The target is BolA-like protein 3, from Amniota.

Target sequence: MFASQTEGELKVTQVLKEKFPRATAIKVTDISGGCGAMYEIKIESEEFKEKRTVQQHQMVNQALKEEIKGMHGLRIFTSVPKH

Starting binder sequence: PEEDYDIIIAIDPDTPYLTIEIIKNGKSLGPLVMRAKLEDVLEELKDYDYKREELEIEGVTNTVYYFKRR

Computed backbone of the complex, before any changes:
């Protein structure tokens, strides 16, 4: 019972898992003090291979298009698996 | 090699959101996605040189601005 995800963090994580089935790591953190207003997203996925960073970011935005309506914004960190 | 850019702004036309990425020392600080009007951001960055391109991402045409401070 040291740290737990909020409902918002779990929901965004689930959407990302559905939209990026080859993701190797997904970390969603509420950075607005638990209010659900702003999330930091770290996602590592094979779907990002050979795509420019801006393409990677916009793929995440498109995946979360509905969820972001209830937010002030997101911070997004994308990466490609090394193997 | 392409020029280093200081700021990248990407626009999905189906949303009121901009993706704003600030780059320091060749490293991204992680883009911020937020509601903003493009014209207001362009005014704030009027002292920058920029290029513009269109990218198709999953069937949606996004506009991308790449800014470099003079």
């Amino acid at each position: 019972m040291f740290a737990s995800q909020t409902e918002g963090e779990l929901k965004v994580t689930q959407v990302l898992k559905e939209k990026f089935p080859r993701a190797t790591a997904i970390k969603v953190t509420d950075i607005s003090g638990g209010c659900g207003a702003m999330y930091e997203i770290k996602i590592e996925s094979e779907e990002f291979k050979e795509k420019r960073t801006v393409q990677q970011h916009q793929m995440v935005n498109q995946a979360l298009k509905e969820e972001i309506k209830g937010m002030h914004g997101l911070r997004i960190f994308t990466s490609v698996p090394k193997h | 090699p392409e020029e280093d850019y200081d700021i990248i702004i990407a626009i999905d036309p189906d949303t009121p959101y901009l993706t704003i990425e600030i780059i320091k020392n060749g490293k991204s600080l992680g883009p911020l996605v937020m509601r903003a009007k493009l014209e207001d951001v362009l005014e704030e960055l009027k002292d920058y040189d920029y290029k513009r391109e269109e990218l198709e991402i999953e069937g949606v045409t996004n506009t991308v601005y790449y800014f470099k401070r003079r």

All structures and binding outcomes here are computed predictions, and none comes from an assay.

Is L55E expected to enhance or reduce affinity? It is expected to reduce it. The binder's L55, on strand 4, rests against target R52, and glutamate turns that contact into a salt bridge. An exposed charge pair may not repay the loss of leucine's nonpolar surface. The starting sequence remains the working design.

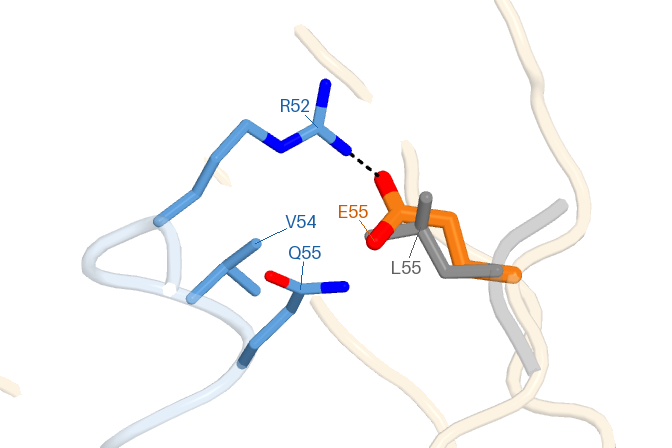
L55E beside target R52, V54 and Q55, with the old side chain in gray, the new one in orange and target residues in blue. In every panel, a dashed line is a polar contact in that particular model; the discussion ignores those that don't recur across predictions.

Is T19L an upgrade over the working design? No, it is predicted to be a large downgrade. On binder strand 2, T19 hydrogen-bonds to target Q58 and N61. Leucine lies against target H57 and Q58 but cannot make those bonds, and binder D14 loses its salt bridge to target K65. This polar spot seems to suit a greasy side chain poorly.

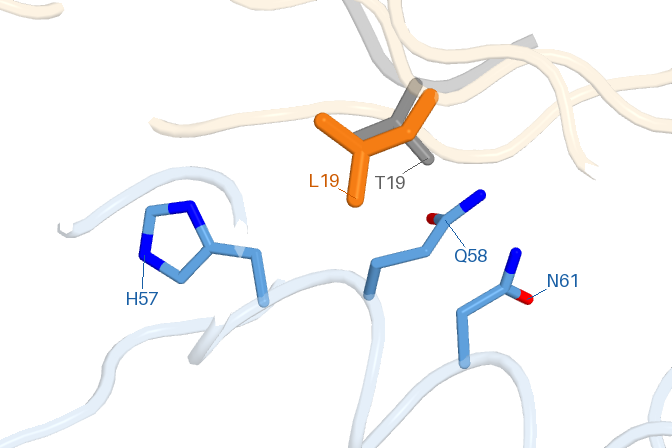
T19L with target H57, Q58 and N61.

True or false: E53R would favor binding. False; it is predicted to disfavor it. The binder's E53, on strand 4, forms a salt bridge with target R52. Arginine brings a like charge and makes no lasting contact, while binder Y66 also loses its hydrogen bond to R52.

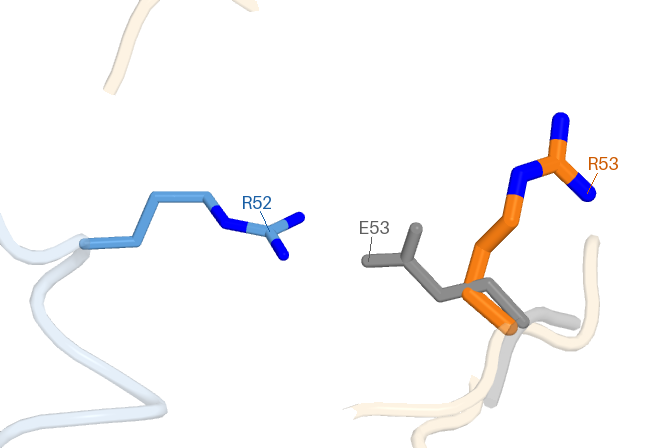
E53R with target R52.

Does I8V+T15D+L32I weaken or strengthen the binder's grip? Neither, in the model, so it is not kept. Binder position 8 only grazes target V54 either way. In the binder's loop, D15 gives up threonine's contact with target K65, and on strand 3, I32 keeps target R75 but loses M38. These losses appear tolerable together.

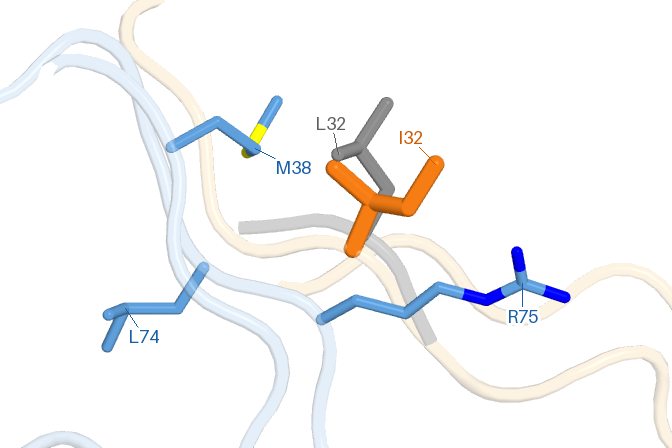
L32I with target M38, L74 and R75.

Should L29I+G30R+V33A raise or lower affinity? It is expected to lower it. All three lie on binder strand 3, which pairs with a target strand. Position 29 stays marginal, and R30 loses glycine's backbone hydrogen bond to target R75. A33 keeps the backbone bond to target L74 but gives up valine's packing against N61, I68, L74 and I76. Either loss could be responsible.

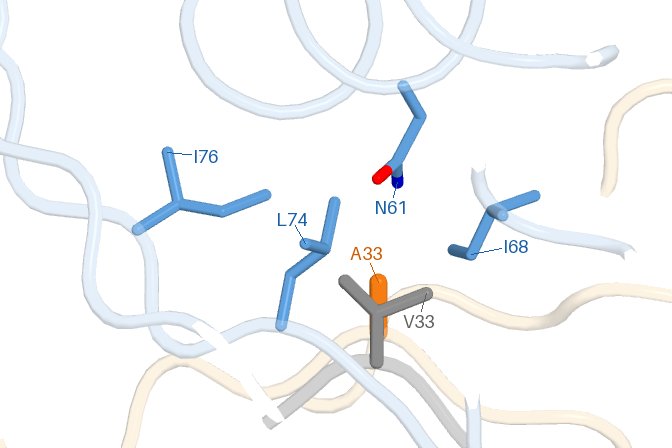
V33A with target N61, I68, L74 and I76.

Does V33L improve on the working design? No, it is a predicted downgrade. Leucine keeps the backbone bond to target L74 and still meets N61 and L74, but loses I68 and I76. Valine's compact, branched shape, which also suits strands, probably fits this hollow better.

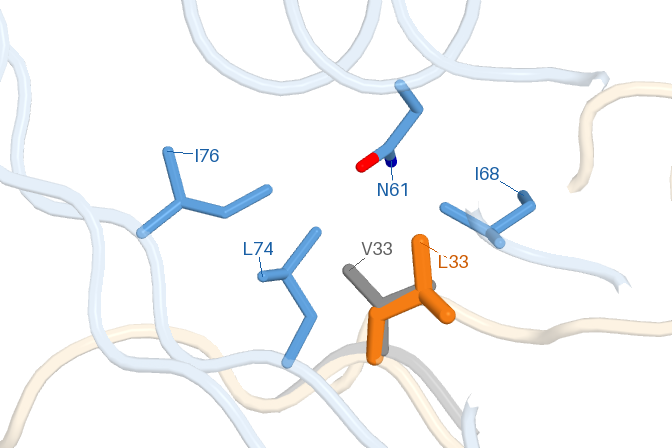
V33L with target N61, I68, L74 and I76.

True or false: P31M would help binding. False; the model has it hurting. Like proline, methionine at this strand 3 position touches target H57 and I76 and bonds to the I76 backbone. Binder T19, however, loses its hydrogen bond to target N61, so the longer side chain may disturb its neighbors.

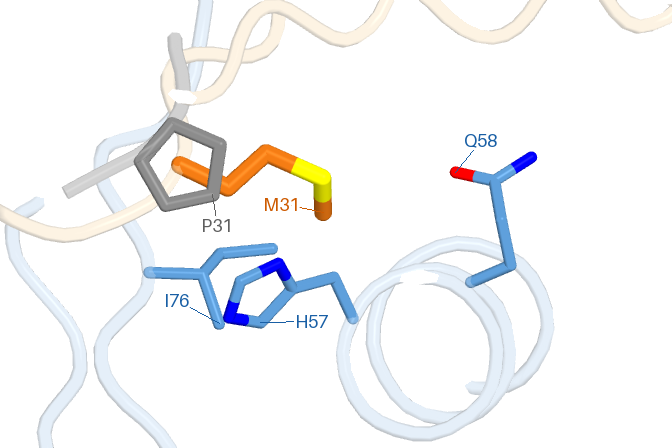
P31M with target H57, Q58 and I76.

Does E58R loosen or tighten the grip? Neither; predicted binding is essentially unchanged. The binder's loop residue E58 only brushes target M59 and Q62. Arginine reaches a salt bridge with target E47 and a hydrogen bond to the backbone of target K19, but these may be too exposed to count for much. It is not carried forward.

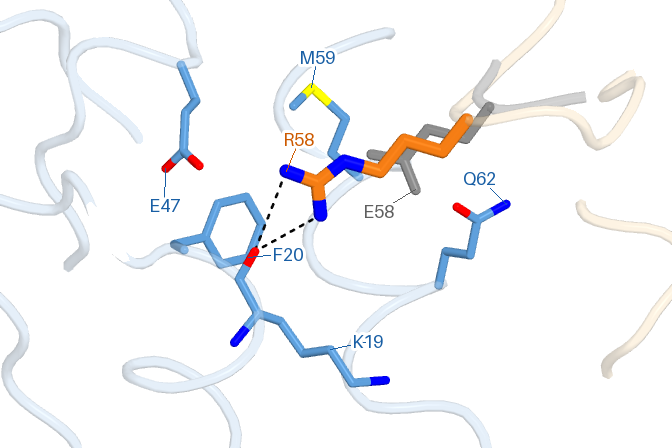
E58R with target K19, F20, E47, M59 and Q62.

Is T19S+L32M+I57V expected to enhance or reduce affinity? It is expected to enhance it, and all three replacements enter the working design. Binder S19 loses threonine's hydrogen bonds and only skims target Q58, while M32 keeps leucine's contacts with target M38 and R75. On strand 4, V57 still lies along target Q55, Q58 and M59 and keeps its backbone bond to Q62, though it no longer packs there. Binder E56 gains a backbone bond to target Q55. The contacts do not clearly explain the gain, and no single replacement can claim it.

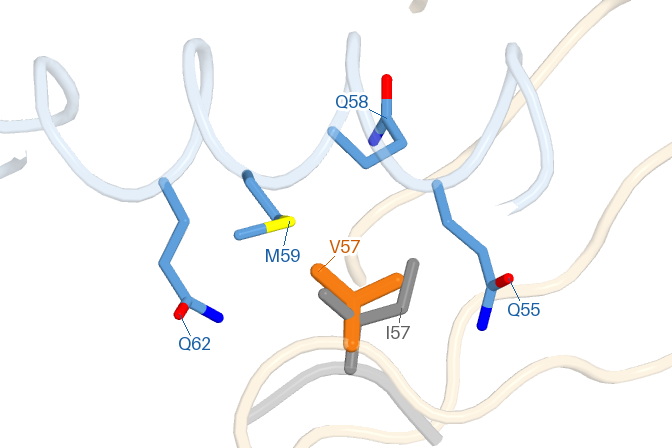
I57V with target Q55, Q58, M59 and Q62.

Is P31E+L55F+V57A an upgrade? No, it is modelled as a downgrade. Binder E31 adds hydrogen bonds to target N61 and R75, and F55 moves from target R52 to V54, Q55 and Q58. A57, though, all but loses the helix surface that valine covered, and binder M32 slips off target M38. The losses seem to outweigh the additions.

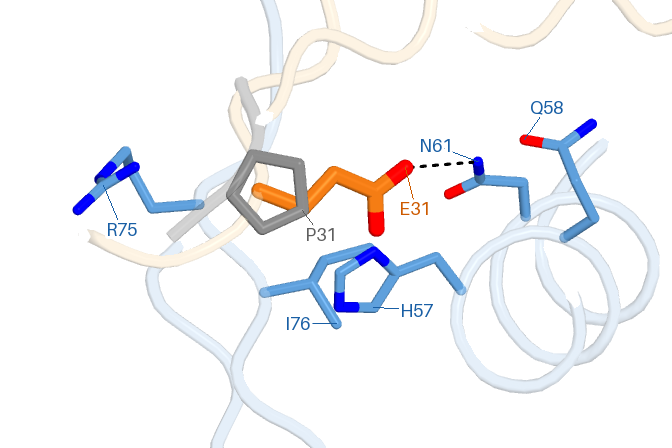
P31E with target H57, Q58, N61, R75 and I76.

True or false: P31L would favor binding. False; it is computed to disfavor it. Leucine keeps proline's contacts with target H57 and I76, but binder G30 loses its backbone bond to target R75 and binder V33 loses I76. As with methionine, extra bulk here may unsettle the surrounding fit.

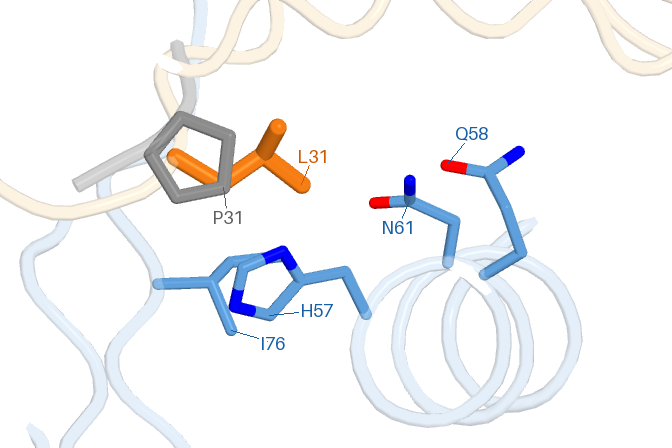
P31L with target H57, Q58, N61 and I76.

Does L29I+M32L+V57I weaken or strengthen the grip? Neither, by prediction, and the working design stands. Binder I29 loses a backbone bond to target R75, L32 keeps M38 but drops R75, and I57 adds packing against target Q62. Restoring the starting residues at 32 and 57 costs little here, which hints that S19 mattered earlier, although L29I clouds the comparison.

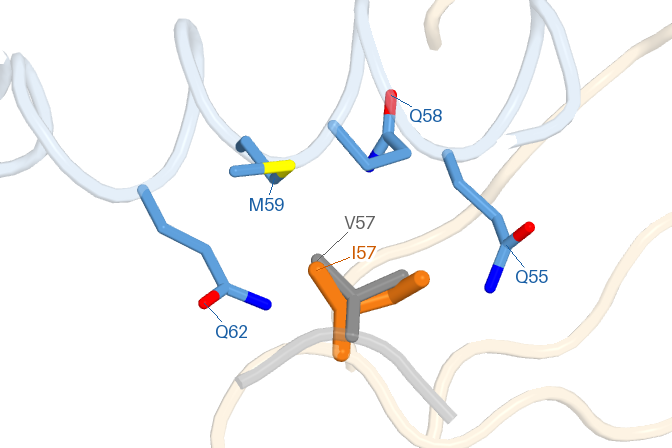
V57I with target Q55, Q58, M59 and Q62.

Should E56R raise or lower affinity? It is expected to do neither and is left out. This strand 4 residue bonds to target Q55 through its backbone, which arginine does equally well. That probably explains why reversing the charge matters little, even though binder L55 and V57 shed some packing.

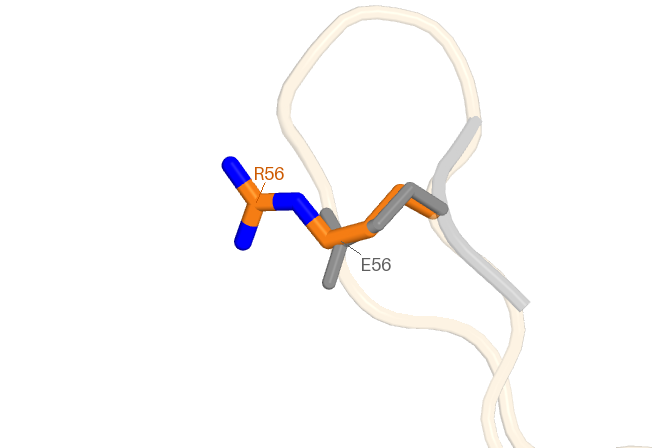
E56R, with no target residue close enough to be drawn.

Is D12E an upgrade over the working design? Yes, it is a predicted upgrade, and it is kept. The binder's loop residue D12 hardly reaches target Q58, N61 and Q62. Glutamate, one carbon longer, lies against Q62 and forms a salt bridge with target K65, while binder N62 gains a hydrogen bond to Q62. The extra reach probably lets the charge find its partner.

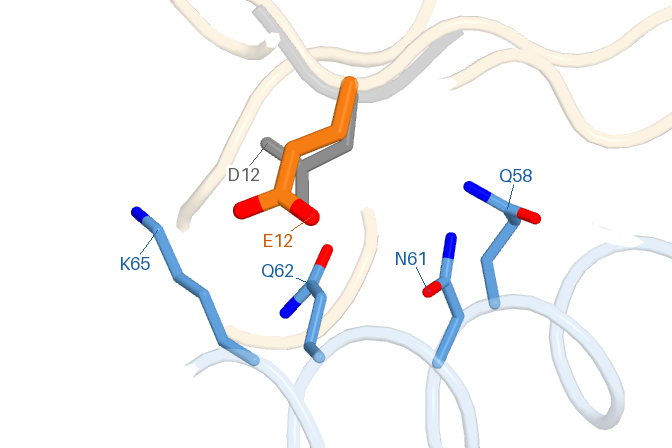
D12E with target Q58, N61, Q62 and K65.

True or false: P31A would favor binding. True, according to the model, and it joins the working design. Alanine keeps target H57 and the backbone bond to I76, giving up only the I76 packing at this position. A few contacts fade elsewhere, but binder E2 and E21 now reach target T53, and binder I8 meets target V54. Since larger residues fared worse here, a small one may let the binder settle closer to that helix.

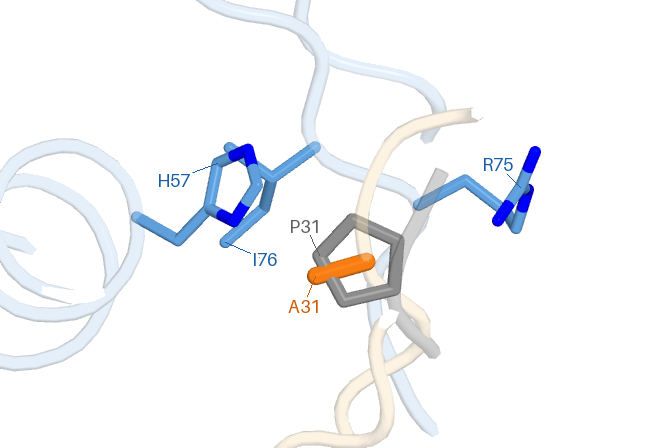
P31A with target H57, R75 and I76.

Does V33F+R35Q+Y66E loosen or tighten the grip? It is predicted to loosen it greatly. Binder F33 keeps valine's contacts and adds packing against target L74. Farther along strand 3, Q35 loses arginine's hydrogen bonds to the backbone of target K69 and M71, and on strand 5, E66 loses tyrosine's bond to target R52. The lost bonds and the bulky ring could all contribute.

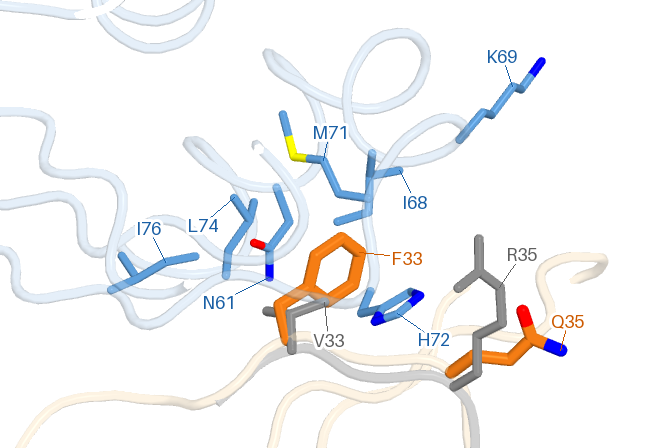
V33F and R35Q with target N61, I68, K69, M71, H72, L74 and I76.

Is E58D expected to enhance or reduce affinity? Neither, so the glutamate stays. Binder E58 now rests against target M59, whereas the shorter aspartate only grazes M59 and Q62. Together with the arginine result, this suggests an undemanding position at the rim.

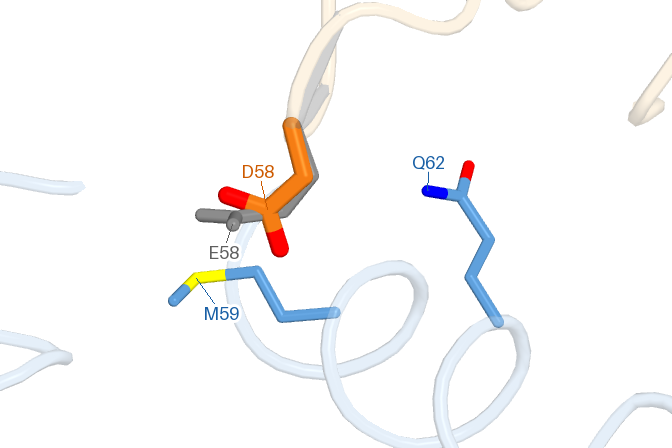
E58D with target M59 and Q62.

Does I8F+A31E+V33N improve on the working design? No, it is a steep predicted downgrade. On binder strand 1, F8 loses isoleucine's contact with target V54. E31 regains packing against target I76, and both E31 and N33 hydrogen-bond to target N61, but binder E2 and E21 lose target T53. Bulk at 31 and a polar group beside target I68 are plausible costs, though the trial cannot separate them from I8F.

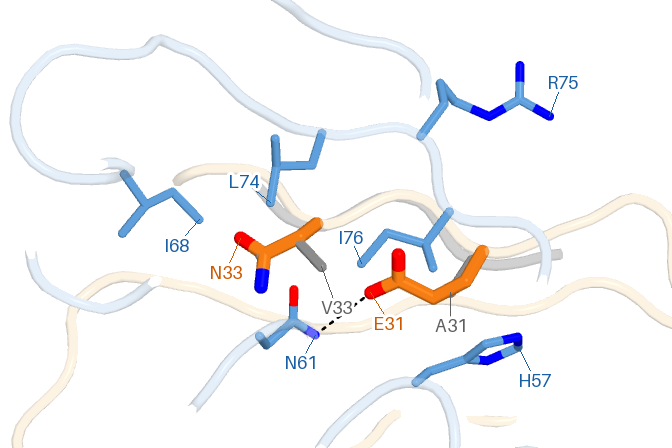
V33N and A31E with target H57, N61, I68, L74, R75 and I76.

The best design overall carries D12E+T19S+P31A+L32M+I57V. It is predicted to bind far better than the start, with a confidently modelled interface.

Final binder sequence: PEEDYDIIIAIEPDTPYLSIEIIKNGKSLGAMVMRAKLEDVLEELKDYDYKREELEVEGVTNTVYYFKRR

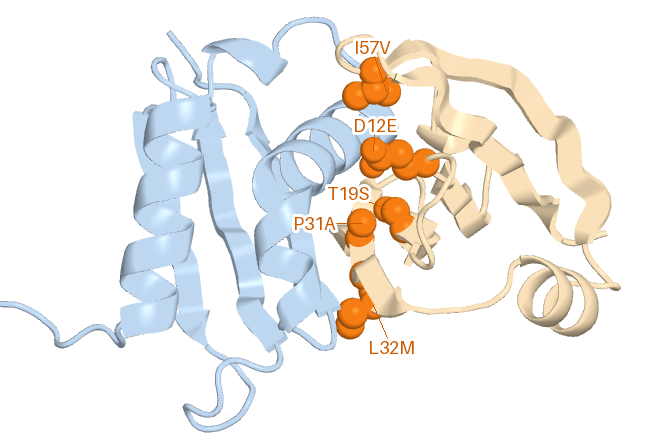
The whole final complex, with the target in pale blue, the binder in pale orange and the side chains that differ from the start as orange spheres.

The predictions favor a binder that pairs strand 3 with the target backbone at L74 and I76 and covers the helix from T53 to K65. On that strand they prefer a small alanine at 31, a nonpolar residue at 32 beside target M38 and R75, and valine at 33 beside target N61 and I68. Along the helix they favor a small polar residue at binder position 19, valine or isoleucine at 57, and glutamate at 12 to reach target K65. Target R52 is best met by binder E53 and L55, with Y66 alongside. Binder positions 56 and 58 tolerate either charge.

The predictions argue against leucine at binder position 19, long side chains at 31, a positive charge at 53 and an acid at 55. Every design that replaces V33 fares worse, and losing the bonds from binder R35 and Y66 looks risky, though those two are changed only in combination. An added salt bridge or hydrogen bond is no guarantee of better predicted binding, especially when it costs packing.